# Mutational analysis of a minibinder against a DUF4402 protein

The target was a DUF4402 domain-containing protein from Parasphingopyxis. Its binding site, a surface of strands and adjoining loops, was addressed by a 79-residue minibinder.

Target sequence: MKYAKGAARLLGMIGLTAGGATAAQAGMESAHADARILGLLSVSAGDVLSFGSFSEAAGGGIIDMATNGSTNCVGFQWCGGSPQPGTFDVSGEPNHSVHISMPGNFFLHSGGNSVEIGNVVFTGSGVTMQSYFHSNAVLDASGALEFRITGSLWAQPGTPAGSYSGTYTVTVDYQ

Starting binder sequence: MSFSNEPKSDAEYLKELDKIKNPEARALVKEFFEKYKDDPHIAGYFMFLVAIADKKSYEAFKKFMAELEPQVDKRIAEQ

Predicted structure:
Amino acid sequence: MKYAKGAARLLGMIGLTAGGATAAQAGMESAHADARILGLLSVSAGDVLSFGSFSEAAGGGIIDMATNGSTNCVGFQWCGGSPQPGTFDVSGEPNHSVHISMPGNFFLHSGGNSVEIGNVVFTGSGVTMQSYFHSNAVLDASGALEFRITGSLWAQPGTPAGSYSGTYTVTVDYQ
Amino acid sequence: MSFSNEPKSDAEYLKELDKIKNPEARALVKEFFEKYKDDPHIAGYFMFLVAIADKKSYEAFKKFMAELEPQVDKRIAEQ
Repeated sequence: MKYAKGAARLLGMIGLTAGGATAAQAGMESAHADARILGLLSVSAGDVLSFGSFSEAAGGGIIDMATNGSTNCVGFQWCGGSPQPGTFDVSGEPNHSVHISMPGNFFLHSGGNSVEIGNVVFTGSGVTMQSYFHSNAVLDASGALEFRITGSLWAQPGTPAGSYSGTYTVTVDYQ
Repeated sequence: MSFSNEPKSDAEYLKELDKIKNPEARALVKEFFEKYKDDPHIAGYFMFLVAIADKKSYEAFKKFMAELEPQVDKRIAEQ
């Protein structure tokens, strides 16, 4: 099985480019090529990632969301609302490994103002953190995976009070 | 400005400290760097502290730092 997942493309190139071994007598050789079509990989969003609402960050502030979804605020007079992790559901090839990633930091907006989100962690059953923005995971025997997203919010000095929202992109790829 | 965790050398981090005008605030951020420099996940916190160090009174910044460090410790411990 290990040769089918990565070797199909590499074997095609190796099989098409005959080696120039000058010590060998000319002849024909057969080589094995394997390929496997994996189940369609789909990702759908569940719960919306929310850092709640907060007062003006006159001198700047930070909201850290722990992997259990609890939040801690520093530099705000108040934090409120209903902060929660984002969640995602993945469907694909049973028992197969995937990689979960984001390009990096992204922004949430309220009118013409923004806050920066970073230090993103993906967690869940069968999910293993590699670094911020990168985790490996294994789909279960039903071909399913659920994971959550948490991180840190950075509000620069002068950021107005409010609730900030926006979009971000999560990519899931077979390994 | 971005608070990403892109790798920087120790020399690059120490150079960022020079942007802080208040020498007492700069000393606090330097102490933060020395405490956490071996953790690959501190760059966002460090760059944010550099960005805000002169935007608070020294007393407010000192209080901010004292409240932040337990959160940083918790985030580091999470994996």

All structures and effects described here were predicted by computation, and none was tested experimentally. Each variant was built on and compared with the baseline, the best design up to that point.

## The central strands and their borders

The first variant carried serine 2 to aspartate and phenylalanine 64 to methionine, and was predicted to bind far less readily. Binder Phe64 had covered target Ile62, Val74 and Gly75, whereas methionine reached only Val74. Aspartate gave up the serine's hydrogen bond to target Glu116, so either loss could have contributed.

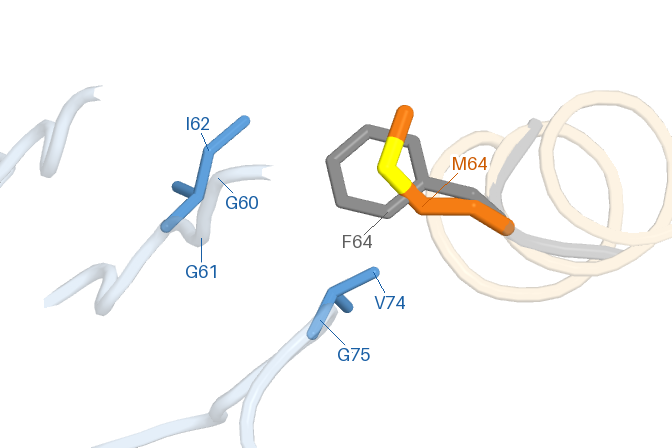
Phenylalanine 64 (old side chain, gray) to methionine (new, orange), with target residues including Ile62, Val74 and Gly75 in blue. In every panel, a dashed line is a polar contact in that particular model; the text follows the consensus of the predictions, so the two can differ.

When phenylalanine 48 to tryptophan was combined with lysine 74 to threonine, modelled binding was much worse. The larger ring still lay against target Gly60, Gly61, Ile62 and Trp154 but lost Ala155, and binder Lys56 lost its hydrogen bond to target Gly60. Lys74 had only grazed the target, making a poor tryptophan fit the likelier cause.

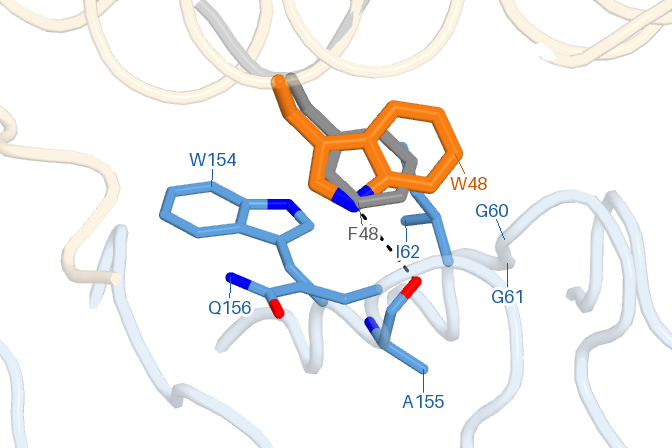
Phenylalanine 48 to tryptophan, beside target Ile62, Trp154 and Ala155.

With phenylalanine 48 to tryptophan, isoleucine 52 to lysine and glutamine 79 to asparagine, predicted affinity fell sharply. The binder could not be placed reliably, so no new contacts explained the result. The original Phe48 and Ile52 had both made nonpolar contacts, the latter with target Pro157.

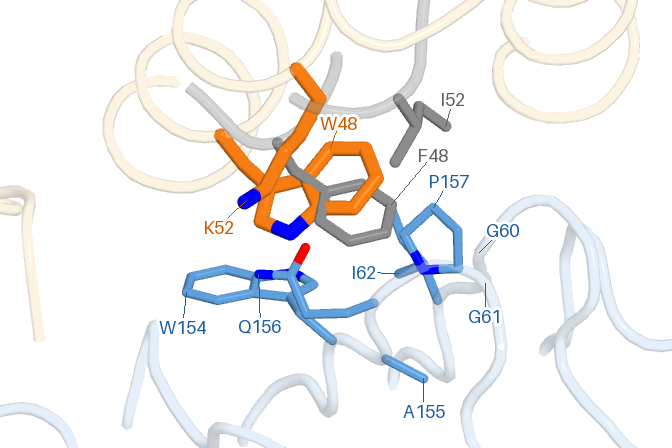
Phenylalanine 48 to tryptophan and isoleucine 52 to lysine, with target Ile62, Trp154 and Pro157.

Taken as a whole, the variant with tyrosine 45 to phenylalanine and arginine 75 to glutamate was expected to bind far less tightly. Phenylalanine lacked the hydroxyl that had bonded to target Asp64. Glutamate gave up the arginine's hydrogen bonds to target Asn119 and Ser152 and brought a probably repulsive negative charge near Asp64.

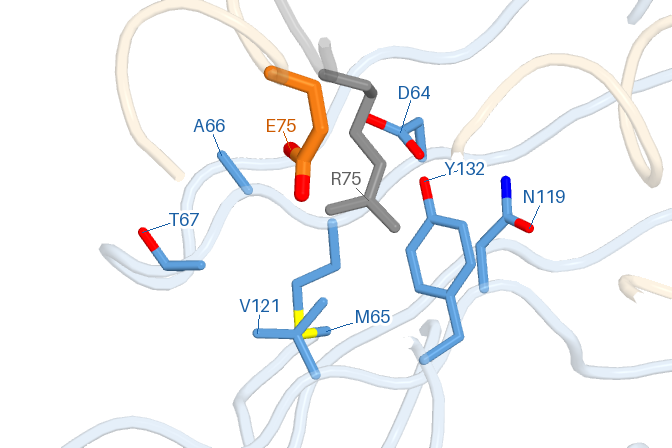
Arginine 75 to glutamate, with target Asp64 and Asn119.

Changing lysine 56 to arginine and glutamate 78 to tyrosine hurt predicted binding severely. Arginine preserved the hydrogen bonds to the backbone of target Gly59 and Gly60, which pointed to position 78. Tyrosine reached target Val121, Thr123 and Met129, but this apparently did not repay the lost Ala66 contact and Thr67 backbone hydrogen bond.

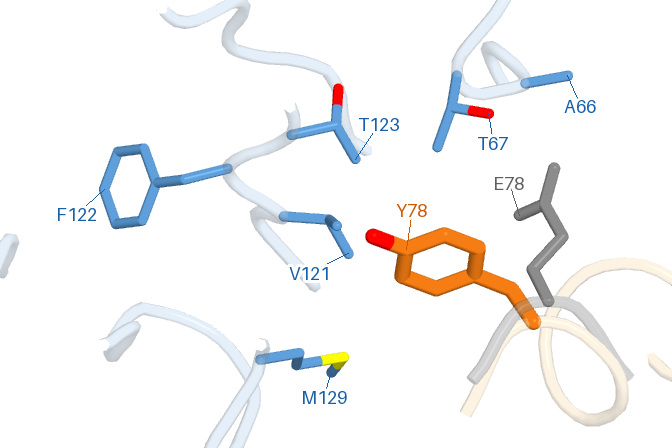
Glutamate 78 to tyrosine, with target Thr67, Val121 and Met129.

Carrying methionine 1 to glutamine and glutamine 71 to methionine, the binder was predicted to bind more readily. In helix 4, Met71 exchanged a hydrogen bond to target Asp64 for packing across Asp64, Asn72, Cys73 and Val74, suggesting that a flexible nonpolar chain suited these strands. Binder Gln1 added a backbone hydrogen bond to target Gln156. Their contributions were not separated, and both mutations entered the baseline.

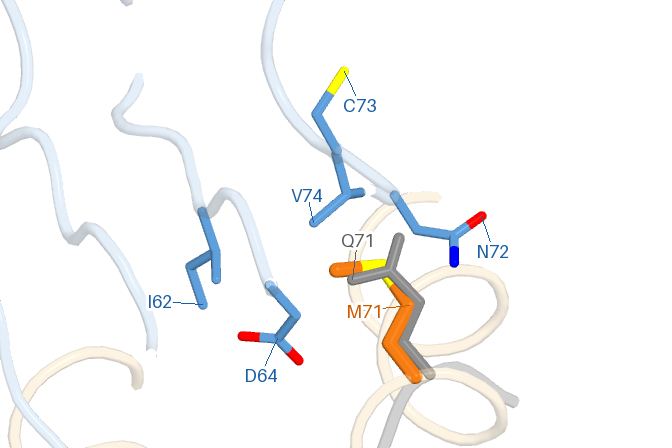
Glutamine 71 to methionine, with target Asp64, Asn72, Cys73 and Val74.

## The glycine-rich loop and the surface around target Trp154

When isoleucine 52 to arginine and lysine 56 to glycine were introduced, modelled binding was worse. Arg52 took over the hydrogen bonds to target Gly59 and Gly60 but left Pro157, while Gly56 made no lasting contact. The net loss of nonpolar packing may have been the cost.

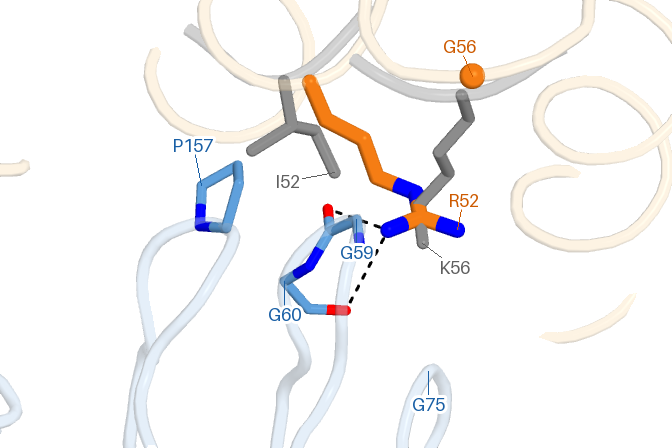
Isoleucine 52 to arginine and lysine 56 to glycine, with target Gly59, Gly60 and Pro157.

With phenylalanine 3 to serine, arginine 75 to glutamate and glutamate 78 to aspartate, computed affinity dropped steeply. Ser3 lost the contacts with target Asn105, Glu116, Trp154 and Gln156, and the shorter Asp78 no longer held target Ala66 or Thr67. At position 75, a salt bridge with target Asp64 became a like-charge pair, again implicating repulsion.

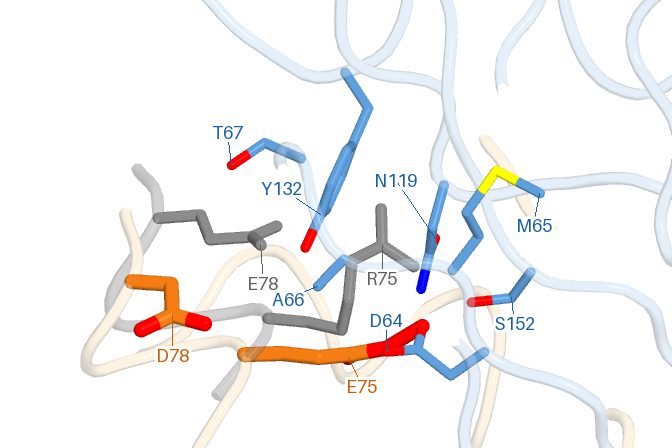
Arginine 75 to glutamate and glutamate 78 to aspartate, with target Asp64, Ala66 and Thr67.

The variant pairing phenylalanine 3 to serine with tyrosine 45 to histidine was expected to bind about as tightly as the baseline, which was retained. Ser3 again disengaged. Histidine kept contact with target Ile62 and the hydrogen bond to Asp64, and bonded to Trp154 instead of Ser152. Either binder Phe3 mattered less than its contacts implied, or histidine compensated.

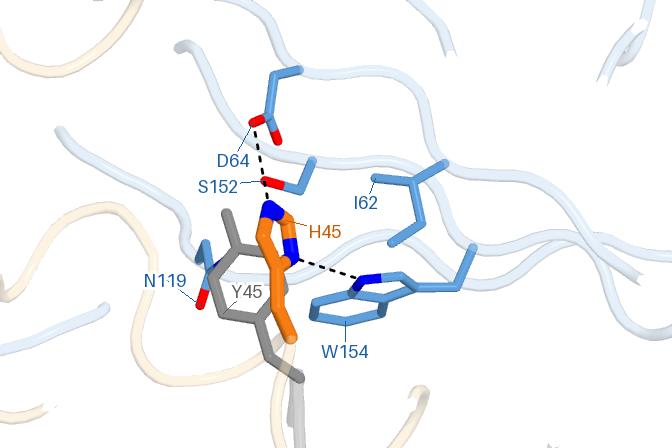
Tyrosine 45 to histidine, with target Ile62, Asp64 and Trp154.

The combination of histidine 41 to phenylalanine, phenylalanine 48 to tyrosine and methionine 71 to histidine greatly impaired predicted binding. Tyr48 bonded to the backbone of target Gly61 and Ala155 but stopped packing against the glycines, and His71 retained only target Asn72. Phe41 traded target Ser131 for Met129. Reduced packing at positions 48 and 71 was a plausible cause.

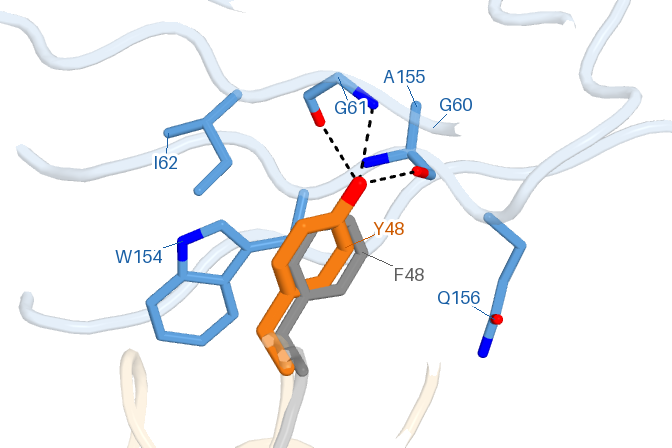
Phenylalanine 48 to tyrosine, with target Gly61, Ile62, Trp154 and Ala155.

## The loops at the rim

Bearing asparagine 5 to serine, arginine 26 to lysine and histidine 41 to phenylalanine, the binder was predicted to engage the target more readily. His41 had touched target Ser131 and Tyr132; Phe41 lay against Asn119, Val121, Met129 and Tyr132, a largely nonpolar patch likely to suit its ring, and its backbone bonded to Asn119. Ser5 replaced a hydrogen bond to target Asn105 with bonds to Asn119 and Tyr132, while position 26 stayed off the interface. All three mutations joined the baseline, with individual credit unresolved.

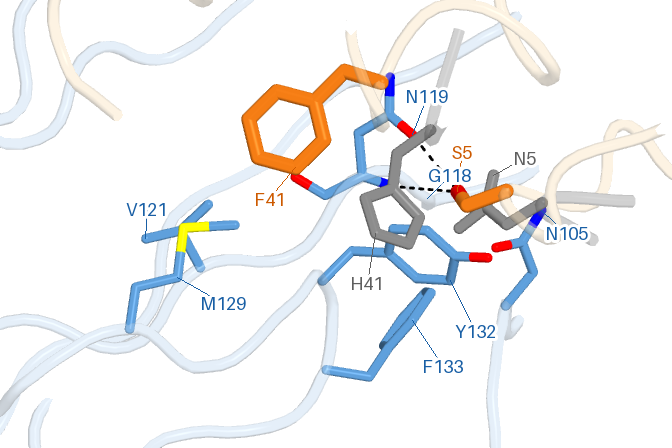
Asparagine 5 to serine and histidine 41 to phenylalanine, with target Asn119, Val121, Met129 and Tyr132.

When leucine 49 to alanine and lysine 56 to methionine were made, the modelled binder bound about equally well, and neither was kept. Position 49 made no stable target contact. Met56 still rested on target Gly59 without the lysine's hydrogen bond, suggesting that this bond contributed little.

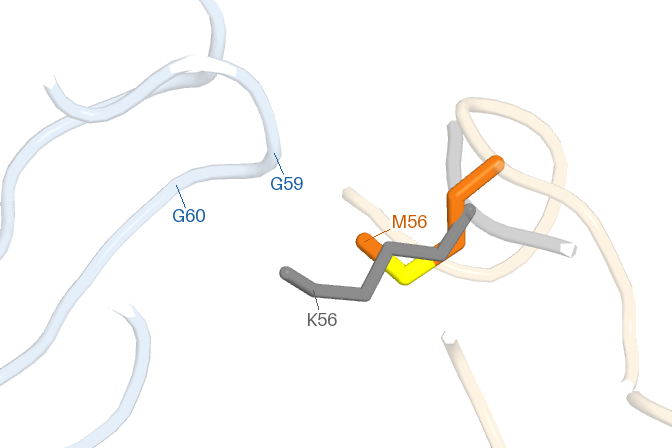
Lysine 56 to methionine, beside target Gly59 and Gly60.

With glutamate 6 to isoleucine and proline 7 to methionine, predicted affinity fell. Pro7 had leaned on target Tyr132 and Glu6 had brushed it, but neither replacement held a contact. Removing proline may also have loosened this binder loop.

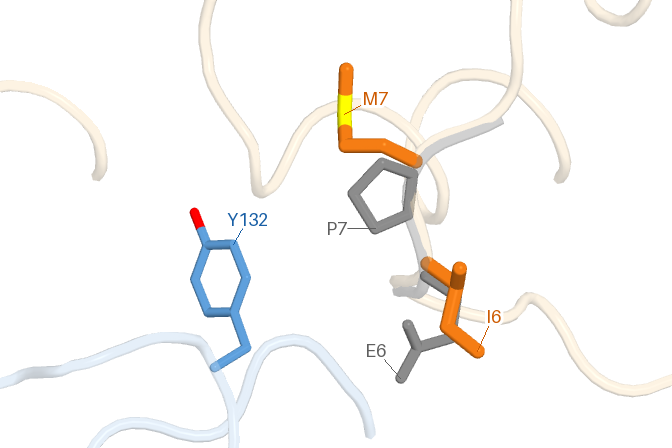
Glutamate 6 to isoleucine and proline 7 to methionine, with target Tyr132.

The variant with alanine 25 to histidine, lysine 56 to methionine and glutamate 69 to glutamine was expected to bind about as tightly as the baseline, and was not adopted. Positions 25 and 69 had no persistent target contacts, and Met56 again kept the packing against target Gly59 without the hydrogen bond.

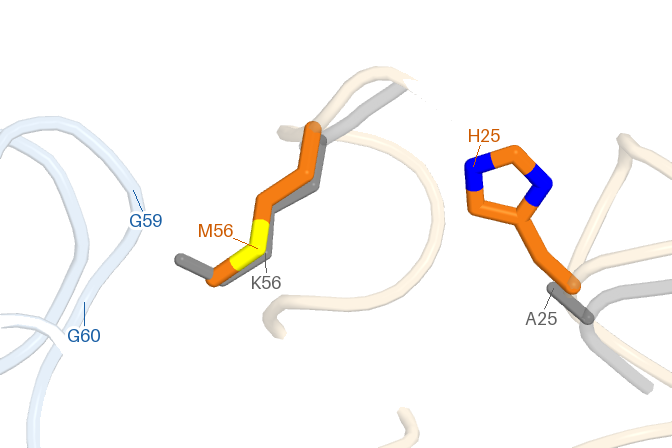
Lysine 56 to methionine and alanine 25 to histidine, with target Gly59 and Gly60.

## The helices facing target Asp64

Changing glycine 44 to isoleucine, tyrosine 45 to serine and glutamate 78 to isoleucine hurt predicted binding. Ile44 gained contact with target Ile62, but the short Ser45 touched only Trp154, losing the hydrogen bonds to target Asp64 and Ser152. Ile78 lost the bond to target Thr67, and binder Ser5 and Phe41 lost theirs to target Asn119. Added nonpolar contact apparently did not replace this polar network.

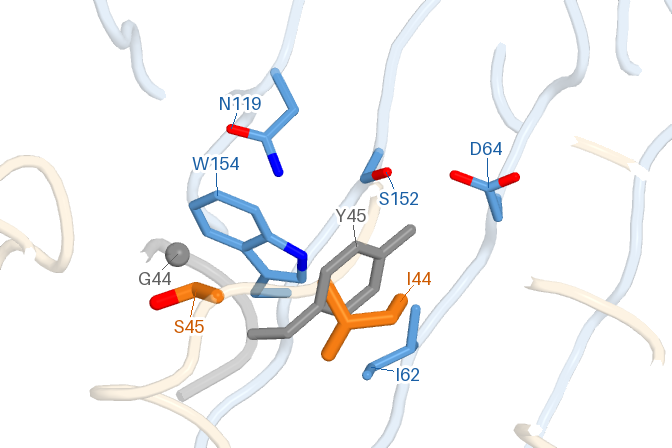
Tyrosine 45 to serine and glycine 44 to isoleucine, with target Ile62, Asp64 and Trp154.

Given phenylalanine 3 to lysine, methionine 71 to serine and lysine 74 to phenylalanine, the binder was predicted to bind far less readily. Ser71 formed hydrogen bonds to target Asp64 and Asn72 but lost Cys73 and Val74, consistent with packing mattering more here than polar bonds. Lys3 disengaged and Phe74 traded a hydrogen bond to target Ser70 for contact with Ala66, so the cause may have been shared.

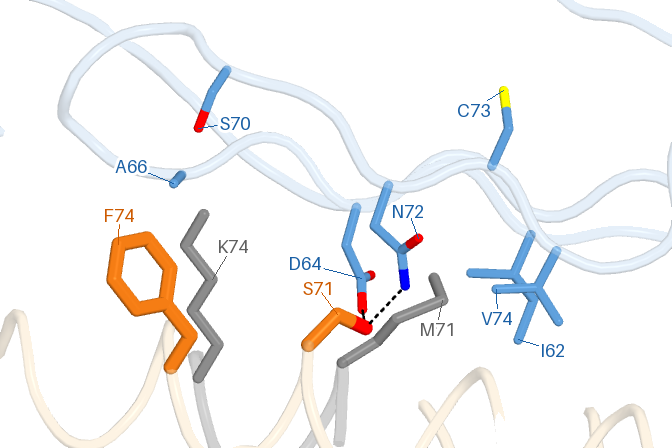
Methionine 71 to serine and lysine 74 to phenylalanine, with target Asp64, Ala66, Ser70 and Asn72.

## The whole interface

The best design differed from the start by methionine 1 to glutamine, asparagine 5 to serine, arginine 26 to lysine, histidine 41 to phenylalanine and glutamine 71 to methionine. It was predicted to bind better than the starting binder, with a confidently modelled interface.

Final binder sequence: QSFSSEPKSDAEYLKELDKIKNPEAKALVKEFFEKYKDDPFIAGYFMFLVAIADKKSYEAFKKFMAELEPMVDKRIAEQ

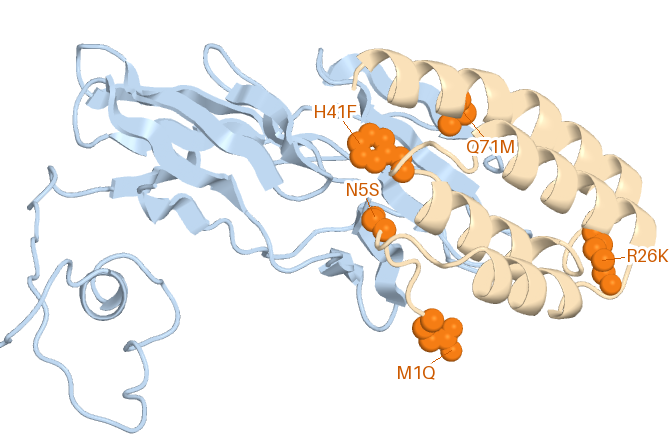
The final complex, with the target in pale blue, the binder in pale orange and the mutated side chains as orange spheres.

Although every variant combined mutations, the predictions overall favored nonpolar binder side chains across the site: Phe48 against target Ile62 and Trp154, Phe64 and Met71 over target Val74, Ile52 on target Pro157, and Phe41 and Pro7 beside target Tyr132. They also favored a positive Arg75 and a hydrogen-bonding ring at position 45 near target Asp64, a small polar Ser5 at target Asn119, and Glu78 within reach of the target's Thr67 backbone. Position 56 accepted lysine or methionine. The predictions disfavored variants with an acid at 75, a larger ring at 48, a charge at 52, serine or histidine at 71, or a replacement for Glu78.